# Fitting a helical minibinder to Arp2/3 complex subunit 5

The site on actin-related protein 2/3 complex subunit 5 poses a problem of mixed chemistry. Its largely helical surface sets aromatic and aliphatic side chains among charged and polar ones, so a binder has to cover nonpolar surface without stranding polar groups away from water. Every structure and effect described here comes from calculation, and none from a binding measurement.

Target sequence: LLFTGNMTAALQAALKNPPINTKSQSVKDRAESIVLKVLISFKASDIEKAVQSLDKNGVDLLMKYIYKGFESPSDNSSAVLLQWHEKALAAGGVGSIVRVLTARKTV

Starting binder: QNSFSESEKEKEKEKKKKERRRLIRIIKKDLKIGEELLYAYKKMLKEDEDNAEEIKEIISEIENIMRFFRRERRKLKRA

Folding the sequences together gives this model.
Amino acid sequence: LLFTGNMTAALQAALKNPPINTKSQSVKDRAESIVLKVLISFKASDIEKAVQSLDKNGVDLLMKYIYKGFESPSDNSSAVLLQWHEKALAAGGVGSIVRVLTARKTV
Amino acid sequence: QNSFSESEKEKEKEKKKKERRRLIRIIKKDLKIGEELLYAYKKMLKEDEDNAEEIKEIISEIENIMRFFRRERRKLKRA
């Protein structure tokens, strides 16, 4: 993925092709890792703008990956993921959390 | 009056304290949402035998996330 001012584009690209067409858990795990690395690369000051650039489906998918990141946290990723969660929740509401919790683990 | 080094230490300490308070506030909201969701799904579990296994999985996911939030809160409060 291109770095620098294209971090929002990198996020949108990673969210655009979720691995819903595969049943391989290994492929889904790798896609999840890629998205999480992108999220962790953001400066906190850029997170709100990136979330605001997403449509409703993008916010829901982002929330799914945030919750997957919470399942395997590290010290560096926890603070960034909490800030992503705050902004994603503001954009998608509690409904986005409910949709994450009721969805199959297809992401 | 104050040494420059002590002013810088006080400034850095206050910055970390503000960030810690902000993160704790985020966690508090998330734990409250989790508690409300747990209550709702545990109530559904009593009433919906056909979906009981799926509801248990959802409850387990909420409990796991809340465990993460409580752990992060402990880390932030110990500092």
């Amino acid at each position: 993925l291109l770095f620098t001012g294209n971090m929002t584009a990198a996020l949108q690209a990673a969210l655009k092709n979720p691995p819903i067409n595969t049943k391989s858990q290994s492929v889904k795990d790798r896609a999840e890792s890629i998205v999480l690395k992108v999220l962790i690369s953001f400066k906190a000051s850029d997170i709100e703008k990136a979330v605001q650039s997403l449509d409703k489906n993008g916010v829901d998918l982002l929330m799914k990956y945030i919750y997957k990141g919470f399942e395997s946290p590290s010290d560096n990723s926890s603070a960034v993921l909490l800030q992503w969660h705050e902004k994603a929740l503001a954009a998608g509401g509690v409904g986005s959390i409910v949709r994450v919790l009721t969805a199959r683990k297809t992401v | 009056q104050n040494s420059f080094s002590e002013s810088e230490k006080e400034k850095e300490k206050e910055k970390k304290k503000k960030e810690r308070r902000r993160l704790i506030r985020i966690i508090k909201k998330d734990l409250k949402i989790g508690e409300e969701l747990l209550y709702a799904y545990k109530k559904m579990l009593k009433e919906d035998e056909d979906n009981a296994e799926e509801i248990k999985e959802i409850i387990s996911e909420i409990e796991n996330i809340m465990r993460f939030f409580r752990r992060e809160r402990r880390k932030l409060k110990r500092a």

The starting design, a minibinder of 79 residues, has no reliably modelled position on the target. Each candidate is made from the best design so far, called the template, and compared with it. All substitutions are in the binder.

## The face around target His85 and Glu86

The first candidate is p.Phe4Leu + p.Asp30Leu + p.Ile58Val. Predicted binding is improved, and it becomes the template. The binder now has a defined pose, with Leu30 of helix 1 against target His85 and Val58 of helix 2 against target Thr102. Leu4, in the N-terminal loop, makes no lasting contact. Replacing a carboxylate with leucine plausibly makes position 30 easier to bury, but the substitutions arrive together and none can take the credit alone.

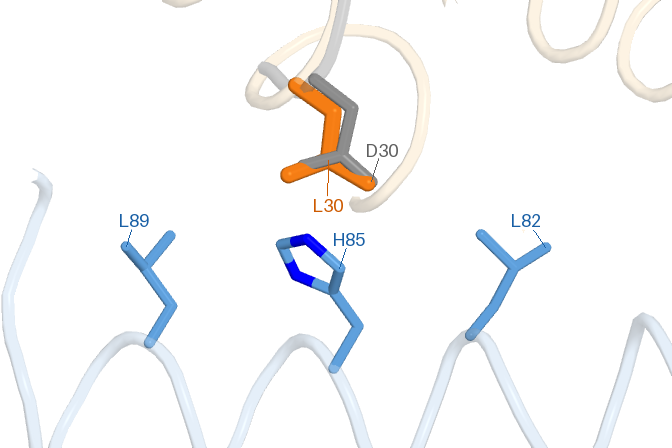
p.Asp30Leu beside target Leu82, His85 and Leu89, with the old side chain gray, the new one orange and target residues blue. Throughout, dashed lines are the polar contacts of just the one model drawn; the description keeps to bonds found in a majority of the models.

With p.Arg22His, in helix 1, predicted affinity rises, and this candidate takes over as the template. Binder Arg22 hydrogen-bonds to target Gln83 and forms a salt bridge with target Glu86, but also lies close to the positive charge of target Lys87. His22 keeps a hydrogen bond to that glutamate. The shorter, mostly neutral side chain probably gains more by escaping the repulsion than it loses with the salt bridge.

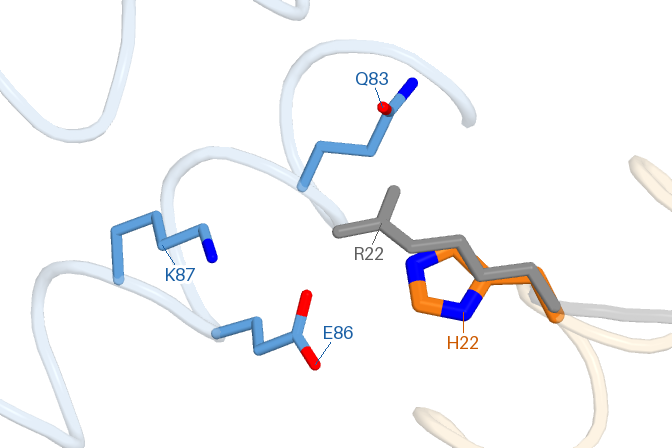
p.Arg22His with target Gln83, Glu86 and Lys87.

## The nonpolar patches and the binder's N-terminal loop

The helix 2 pair p.Ile62Trp + p.Glu72Ala is strongly disfavored by the calculation. In the template, binder Ile62 only grazes target Leu101, and binder Glu72 only grazes target Ser78. The candidate has no dependable pose. A light contact need not mean there is room for an indole ring, though the loss of the glutamate could also matter.

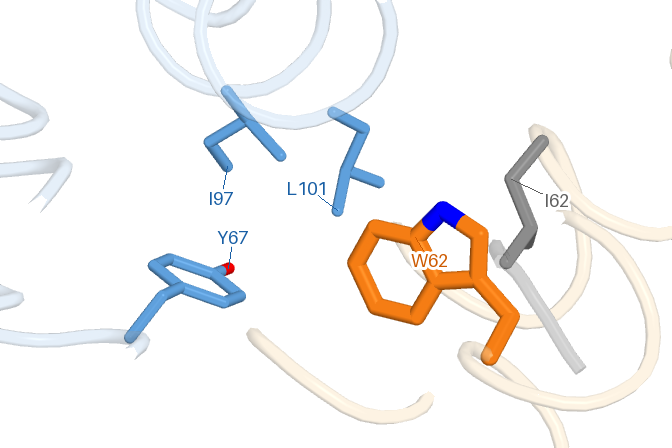
p.Ile62Trp with target Tyr67, Ile97 and Leu101.

Predicted affinity falls steeply with p.Ile27Tyr, in helix 1. Binder Ile27 rests against target Leu82, and with tyrosine in its place the binder no longer docks convincingly. The likely inference is that this spot suits a compact aliphatic group and cannot take a long ring with a polar tip.

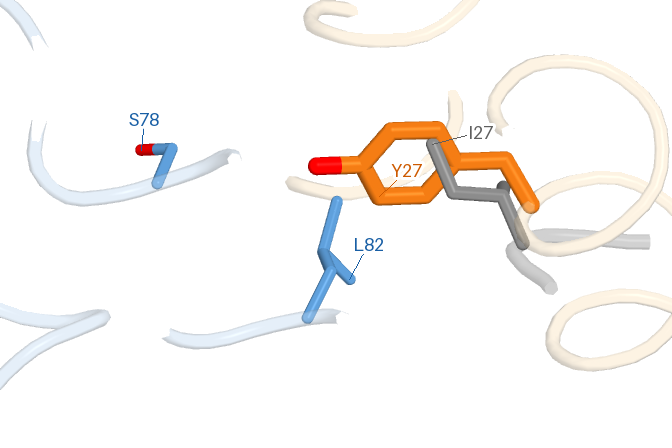
p.Ile27Tyr laid onto the template's pose, with target Ser78 and Leu82.

The candidate p.Leu37Glu + p.Glu57Gln + p.Phe69Leu is expected to hurt binding badly. In the template, binder Leu37 of helix 1 meets target Val94. On helix 2, Glu57 forms a salt bridge with target Arg104, and Phe69 lies against target Phe70 and Leu82. No trustworthy pose remains afterward. Putting a charge against valine is a reasonable suspect, but the neutralized glutamate and the missing ring change at the same time.

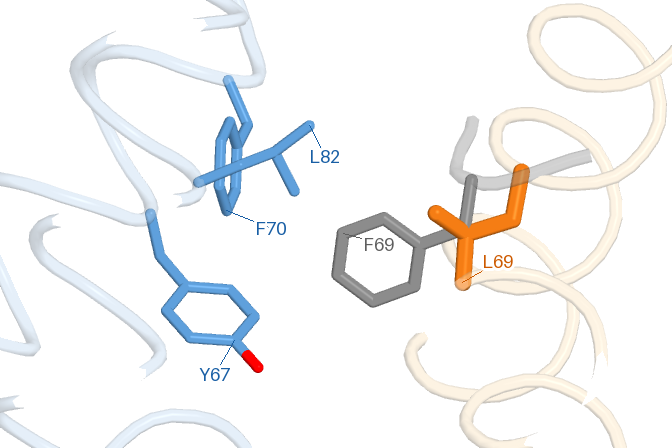
p.Phe69Leu laid onto the template's pose, with target Tyr67, Phe70 and Leu82.

For p.Ser3Asn, predicted binding is essentially unchanged, and the template stays. Neither serine nor asparagine at this loop position holds a contact with the target. Binder Val58 loses its contact with target Thr102 in this model, at no evident cost.

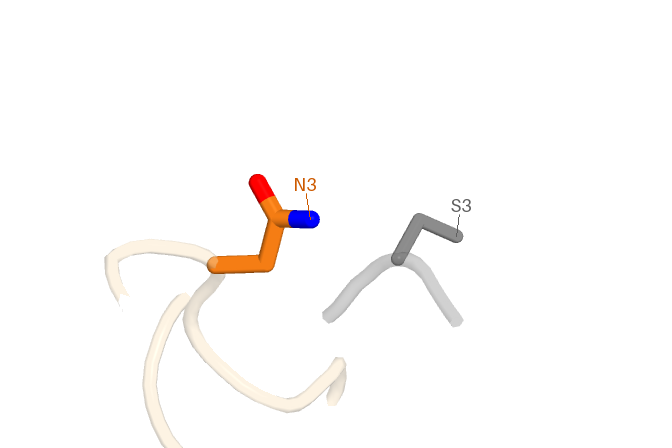
p.Ser3Asn, with the old binder laid onto the new pose and no target residue near enough to draw.

p.Leu37Pro brings a large decrease in predicted affinity. Where binder Leu37 sits against target Val94, the proline variant gives no credible complex. Proline lacks a backbone amide hydrogen and tends to kink a helix, so it may disturb helix 1 as well as removing leucine's reach toward the target.

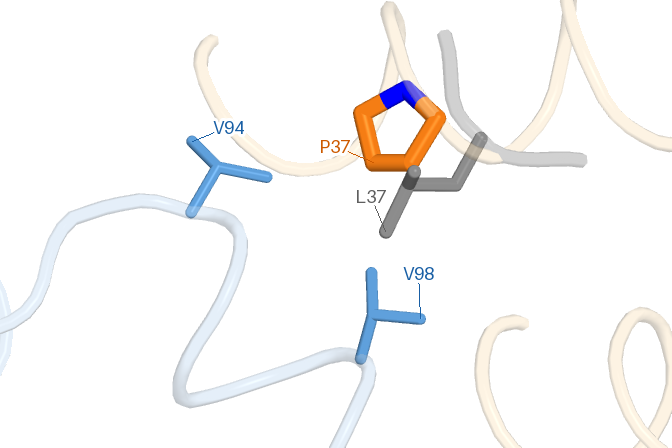
p.Leu37Pro with target Val94 and Val98.

## Contacts along both binder helices

The calculation strongly favors p.Glu61Arg + p.Phe69Leu, both in helix 2, and this becomes the template. Binder Glu61 simply leans on target Leu101. Arg61 keeps that contact, adds a salt bridge to target Glu71, and hydrogen-bonds to the backbone of target Val100 and Leu101. Arginine suits such a spot because its aliphatic stem can cover leucine while its guanidinium group serves a carboxylate and backbone carbonyls.

Binder Leu69 only brushes target Leu82, whereas Phe69 packs against both that residue and target Phe70. Contacts shift elsewhere too: binder Leu30 gains target Phe70, binder Lys29 gains target Leu89, and binder Val58 gains target Leu101. Binder Ile26 leaves target Gln83, and binder Ile65 leaves target Phe70. The smaller residue at 69 may let helix 1 settle differently, although the two substitutions cannot be credited separately. Leucine at 69 is evidently acceptable here, despite its presence in the earlier candidate that lost its pose.

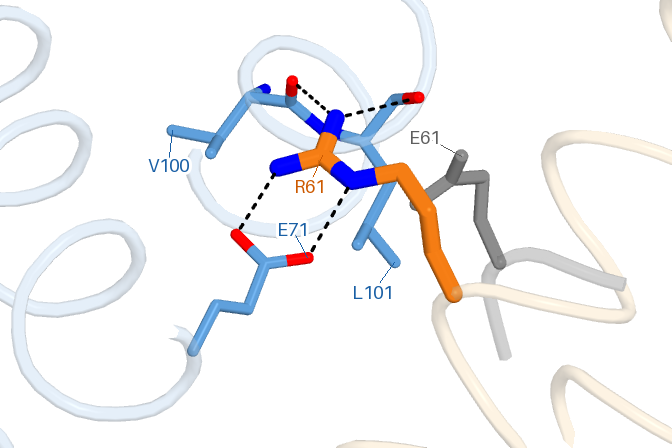
p.Glu61Arg with target Glu71, Val100 and Leu101.

Predicted binding is greatly reduced by p.Glu19Leu + p.Leu23Phe, in helix 1. Position 19 has no persistent target contact with either residue. Binder Leu23 fits against target Ala79 and Leu82, while Phe23 keeps the alanine but trades the leucine for target Gln83. Binder Ile26, Lys29 and Leu30 lose target Leu82, Leu89 and Phe70, respectively. This suggests that the ring displaces helix 1, though an effect from position 19 is not excluded.

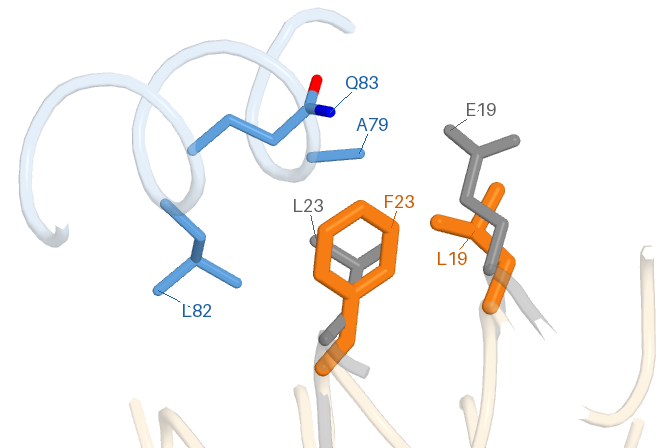
p.Leu23Phe and p.Glu19Leu, with target Ala79, Leu82 and Gln83.

With p.Leu37Phe + p.Arg61Gln + p.Ile62Val, predicted affinity decreases sharply. Binder Phe37 presses on target Val94, Ile97, Val98 and Leu101, which Leu37 only skims, and binder Val62 retains the contact of Ile62 with target Leu101. Gln61, however, gives up the arginine's salt bridge and backbone hydrogen bonds and scarcely reaches that leucine. Binder Leu30, Ile33 and Ile65 also lose target Phe70, Val94 and Glu71, respectively. The extra packing apparently cannot repay these losses, and the larger ring may even cause some of them.

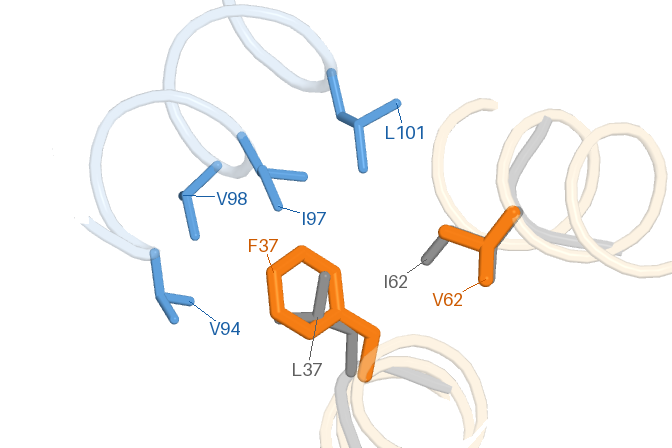
p.Leu37Phe and p.Ile62Val, with target Val94, Ile97, Val98 and Leu101.

## The surroundings of target Phe70 and Leu89

p.Leu69Tyr is expected to hurt binding considerably. In place of leucine's faint touch on target Leu82, binder Tyr69 hydrogen-bonds to target Tyr67 and packs against target Phe70, which binder Ile65 also regains. Meanwhile binder Leu30 loses target Phe70, binder Lys29 loses target Leu89, and binder Ile65 loses target Glu71. A ring at 69 seems to win local contacts at the expense of the wider fit.

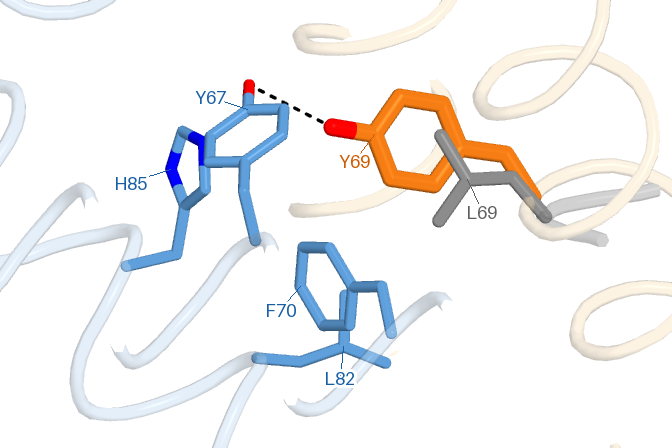
p.Leu69Tyr with target Tyr67, Phe70, Leu82 and His85.

Predicted affinity falls a long way for p.Leu23Val + p.Leu30Glu + p.Arg61Lys. Binder Val23 keeps target Leu82 but no longer reaches target Ala79. Binder Glu30 stays against target His85 and hydrogen-bonds to it, but abandons target Phe70. Binder Lys61 retains packing and a backbone hydrogen bond at target Leu101, yet loses the links to target Glu71 and Val100, so positive charge alone does not reproduce arginine's contacts in this model. Binder Lys29, Ile33 and Val58 also shed contacts, while binder Ile26 regains target Gln83. Any of the substitutions could contribute.

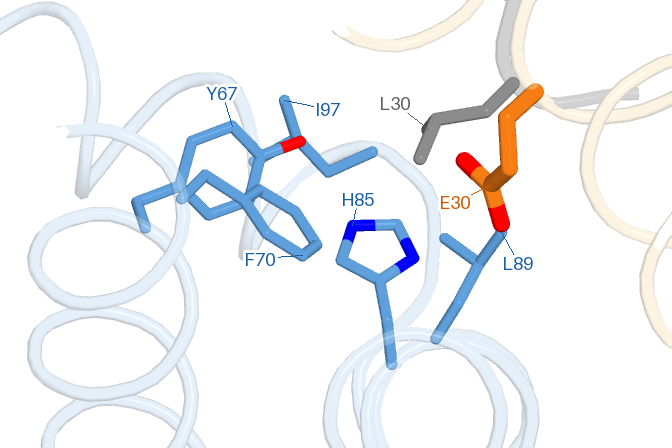
p.Leu30Glu with target Tyr67, Phe70, His85, Leu89 and Ile97.

p.Lys29Arg, in helix 1, leaves predicted binding about where it is and is not carried forward. Both side chains lie against target Leu89. That contact presumably uses the aliphatic stem they share, so the type of cationic tip matters little.

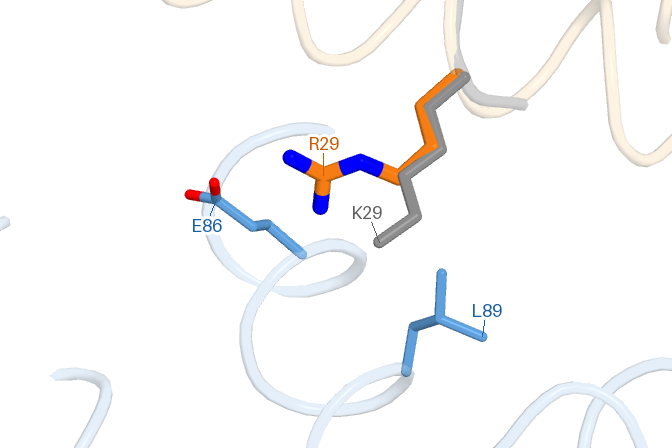
p.Lys29Arg with target Glu86 and Leu89.

The combination p.Lys29Phe + p.Ile65Val + p.Glu72Met is heavily disfavored by the calculation. Binder Phe29 still covers target Leu89. On helix 2, Val65 keeps target Tyr67 but exchanges target Glu71 for Phe70. Binder Met72 packs on target Ser78 and Leu82, without the glutamate's hydrogen bond to the serine. New contacts appear, including a salt bridge from binder Lys75 to target Asp75. However, binder Leu30 loses target Phe70, binder Ile33 loses target Val94, and the backbone hydrogen bond from binder Arg61 to target Val100 gives way to one with target Ala103. The interface appears to shift, with no single substitution identifiable as the cause.

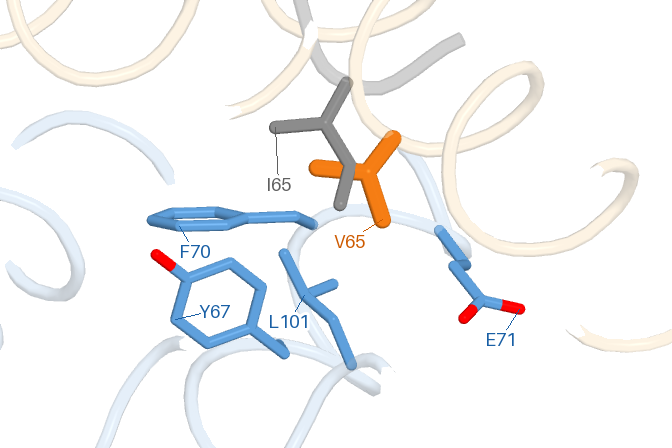
p.Ile65Val with target Tyr67, Phe70, Glu71 and Leu101.

For p.Lys13Arg + p.Leu69Tyr, predicted binding is much reduced. Position 13, in helix 1, has no stable target contact before or after. Binder Tyr69 again hydrogen-bonds to target Tyr67 and packs on target Phe70, and binder Leu30 again loses that phenylalanine. The hydrogen bond from binder Glu72 to target Ser78 also disappears. Since tyrosine alone has a similar effect, it is the probable cause.

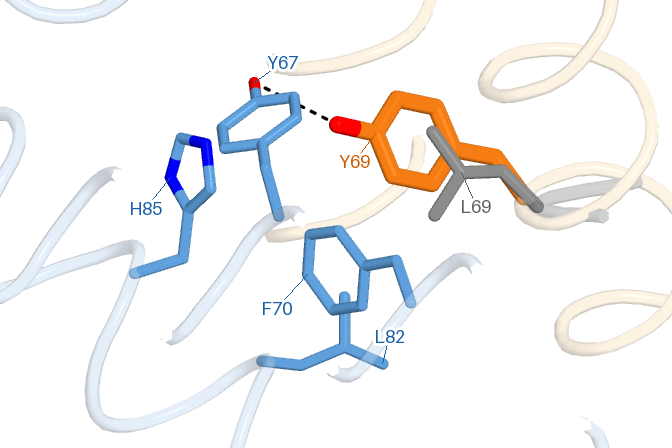
p.Leu69Tyr, from the candidate that also carries p.Lys13Arg, with target Tyr67, Phe70, Leu82 and His85.

Predicted affinity drops markedly with p.Ile33Trp + p.Ile65Tyr. In the template, binder Ile33 of helix 1 meets target Val94, and binder Ile65 of helix 2 meets target Tyr67 and Glu71. With both enlarged, the binder finds no well-defined placement. Crowding is plausible at either position.

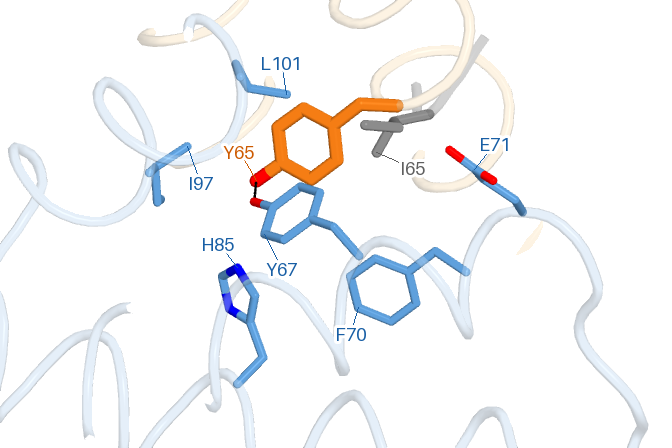
p.Ile65Tyr with target Tyr67, Phe70, Glu71, His85, Ile97 and Leu101.

p.Lys29Thr + p.Glu53Asp + p.Phe68Val is expected to hurt binding severely. Binder Thr29 no longer reaches target Leu89, and position 53 in helix 2 has no steady partner either way. Farther along that helix, Phe68 spans target Phe70, Pro73 and Ser78, whereas Val68 makes only glancing contact with the phenylalanine. Shortening the side chains at 29 and 68 probably uncovers nonpolar surface, in shares that cannot be separated.

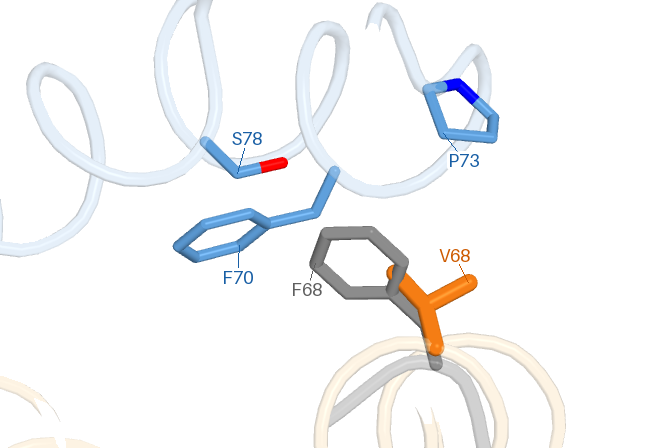
p.Phe68Val with target Phe70, Pro73 and Ser78.

With p.Glu19Asp + p.Leu30Phe + p.Leu69Phe, predicted affinity decreases greatly. Position 19 remains without a regular partner. Binder Phe30 keeps target His85 and reaches target Leu89 but leaves target Phe70, while binder Phe69 packs on target Phe70 and Leu82. Binder Lys75 gains a salt bridge to target Asp75, but binder Lys29, Ile65 and Glu72 lose their links to target Leu89, Glu71 and Ser78, respectively. The pattern resembles that of tyrosine at 69 and suggests excess bulk, though the ring at 30 may share responsibility.

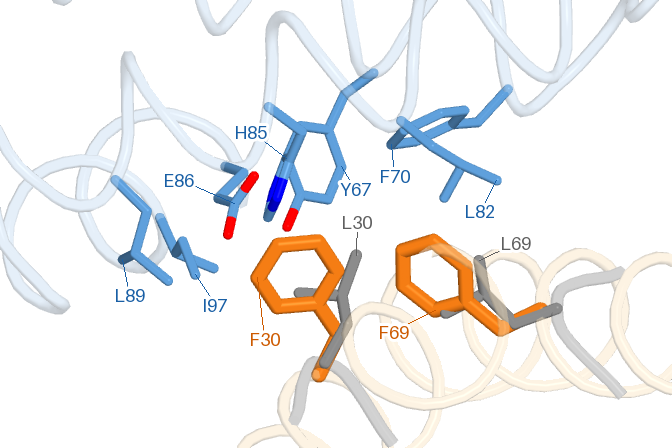
p.Leu30Phe and p.Leu69Phe, with target Tyr67, Phe70, Leu82, His85, Glu86, Leu89 and Ile97.

## The whole interface

The best design carries p.Phe4Leu + p.Arg22His + p.Asp30Leu + p.Ile58Val + p.Glu61Arg + p.Phe69Leu. Its predicted binding is far better than that of the start, and its interface is modelled with confidence.

Final binder: QNSLSESEKEKEKEKKKKERRHLIRIIKKLLKIGEELLYAYKKMLKEDEDNAEEIKEVISRIENIMRFLRRERRKLKRA

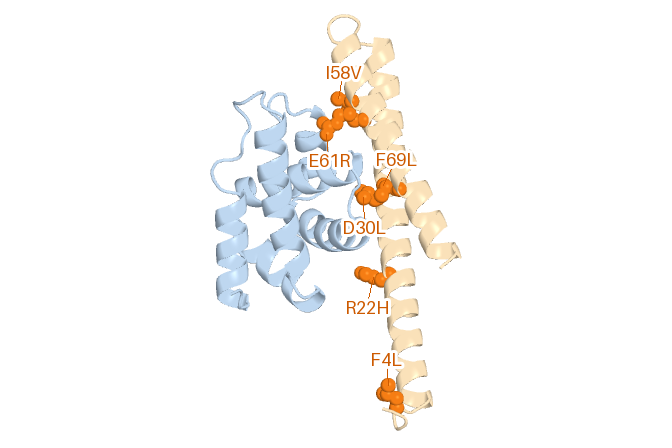
The final complex, with the target pale blue, the binder pale orange and the side chains that differ from the start as orange spheres.

On binder helix 1, the predictions favor moderately sized aliphatic residues: Leu23, Ile26 and Ile27 around target Leu82, Leu30 against target Phe70 and His85, and Ile33 against target Val94. Binder position 29 accepts lysine or arginine over target Leu89. At position 22, histidine is preferred to arginine, hydrogen-bonding to target Glu86 without placing a full positive charge beside target Lys87.

On binder helix 2, the favored design uses Arg61 to join target Glu71 with the backbone at target Val100 and Leu101. Binder Val58 and Ile62 cover target Leu101, binder Ile65 meets target Tyr67 and Glu71, and binder Phe68 supplies a ring beside target Phe70 and Pro73. At the edges, binder Glu54 pairs with target Arg104 and binder Glu72 hydrogen-bonds to target Ser78. Several of these roles rest on modelled contacts or grouped substitutions alone.

The calculations argue most directly against tyrosine at binder positions 27 and 69 and proline at 37. Less conclusively, they disfavor new rings at 23, 30, 33, 62 and 65, acids at 30 and 37, and shorter side chains at 61 and 68. Overall, they favor side chains that let both helices sit against the target together, even where a larger residue would make more contact locally.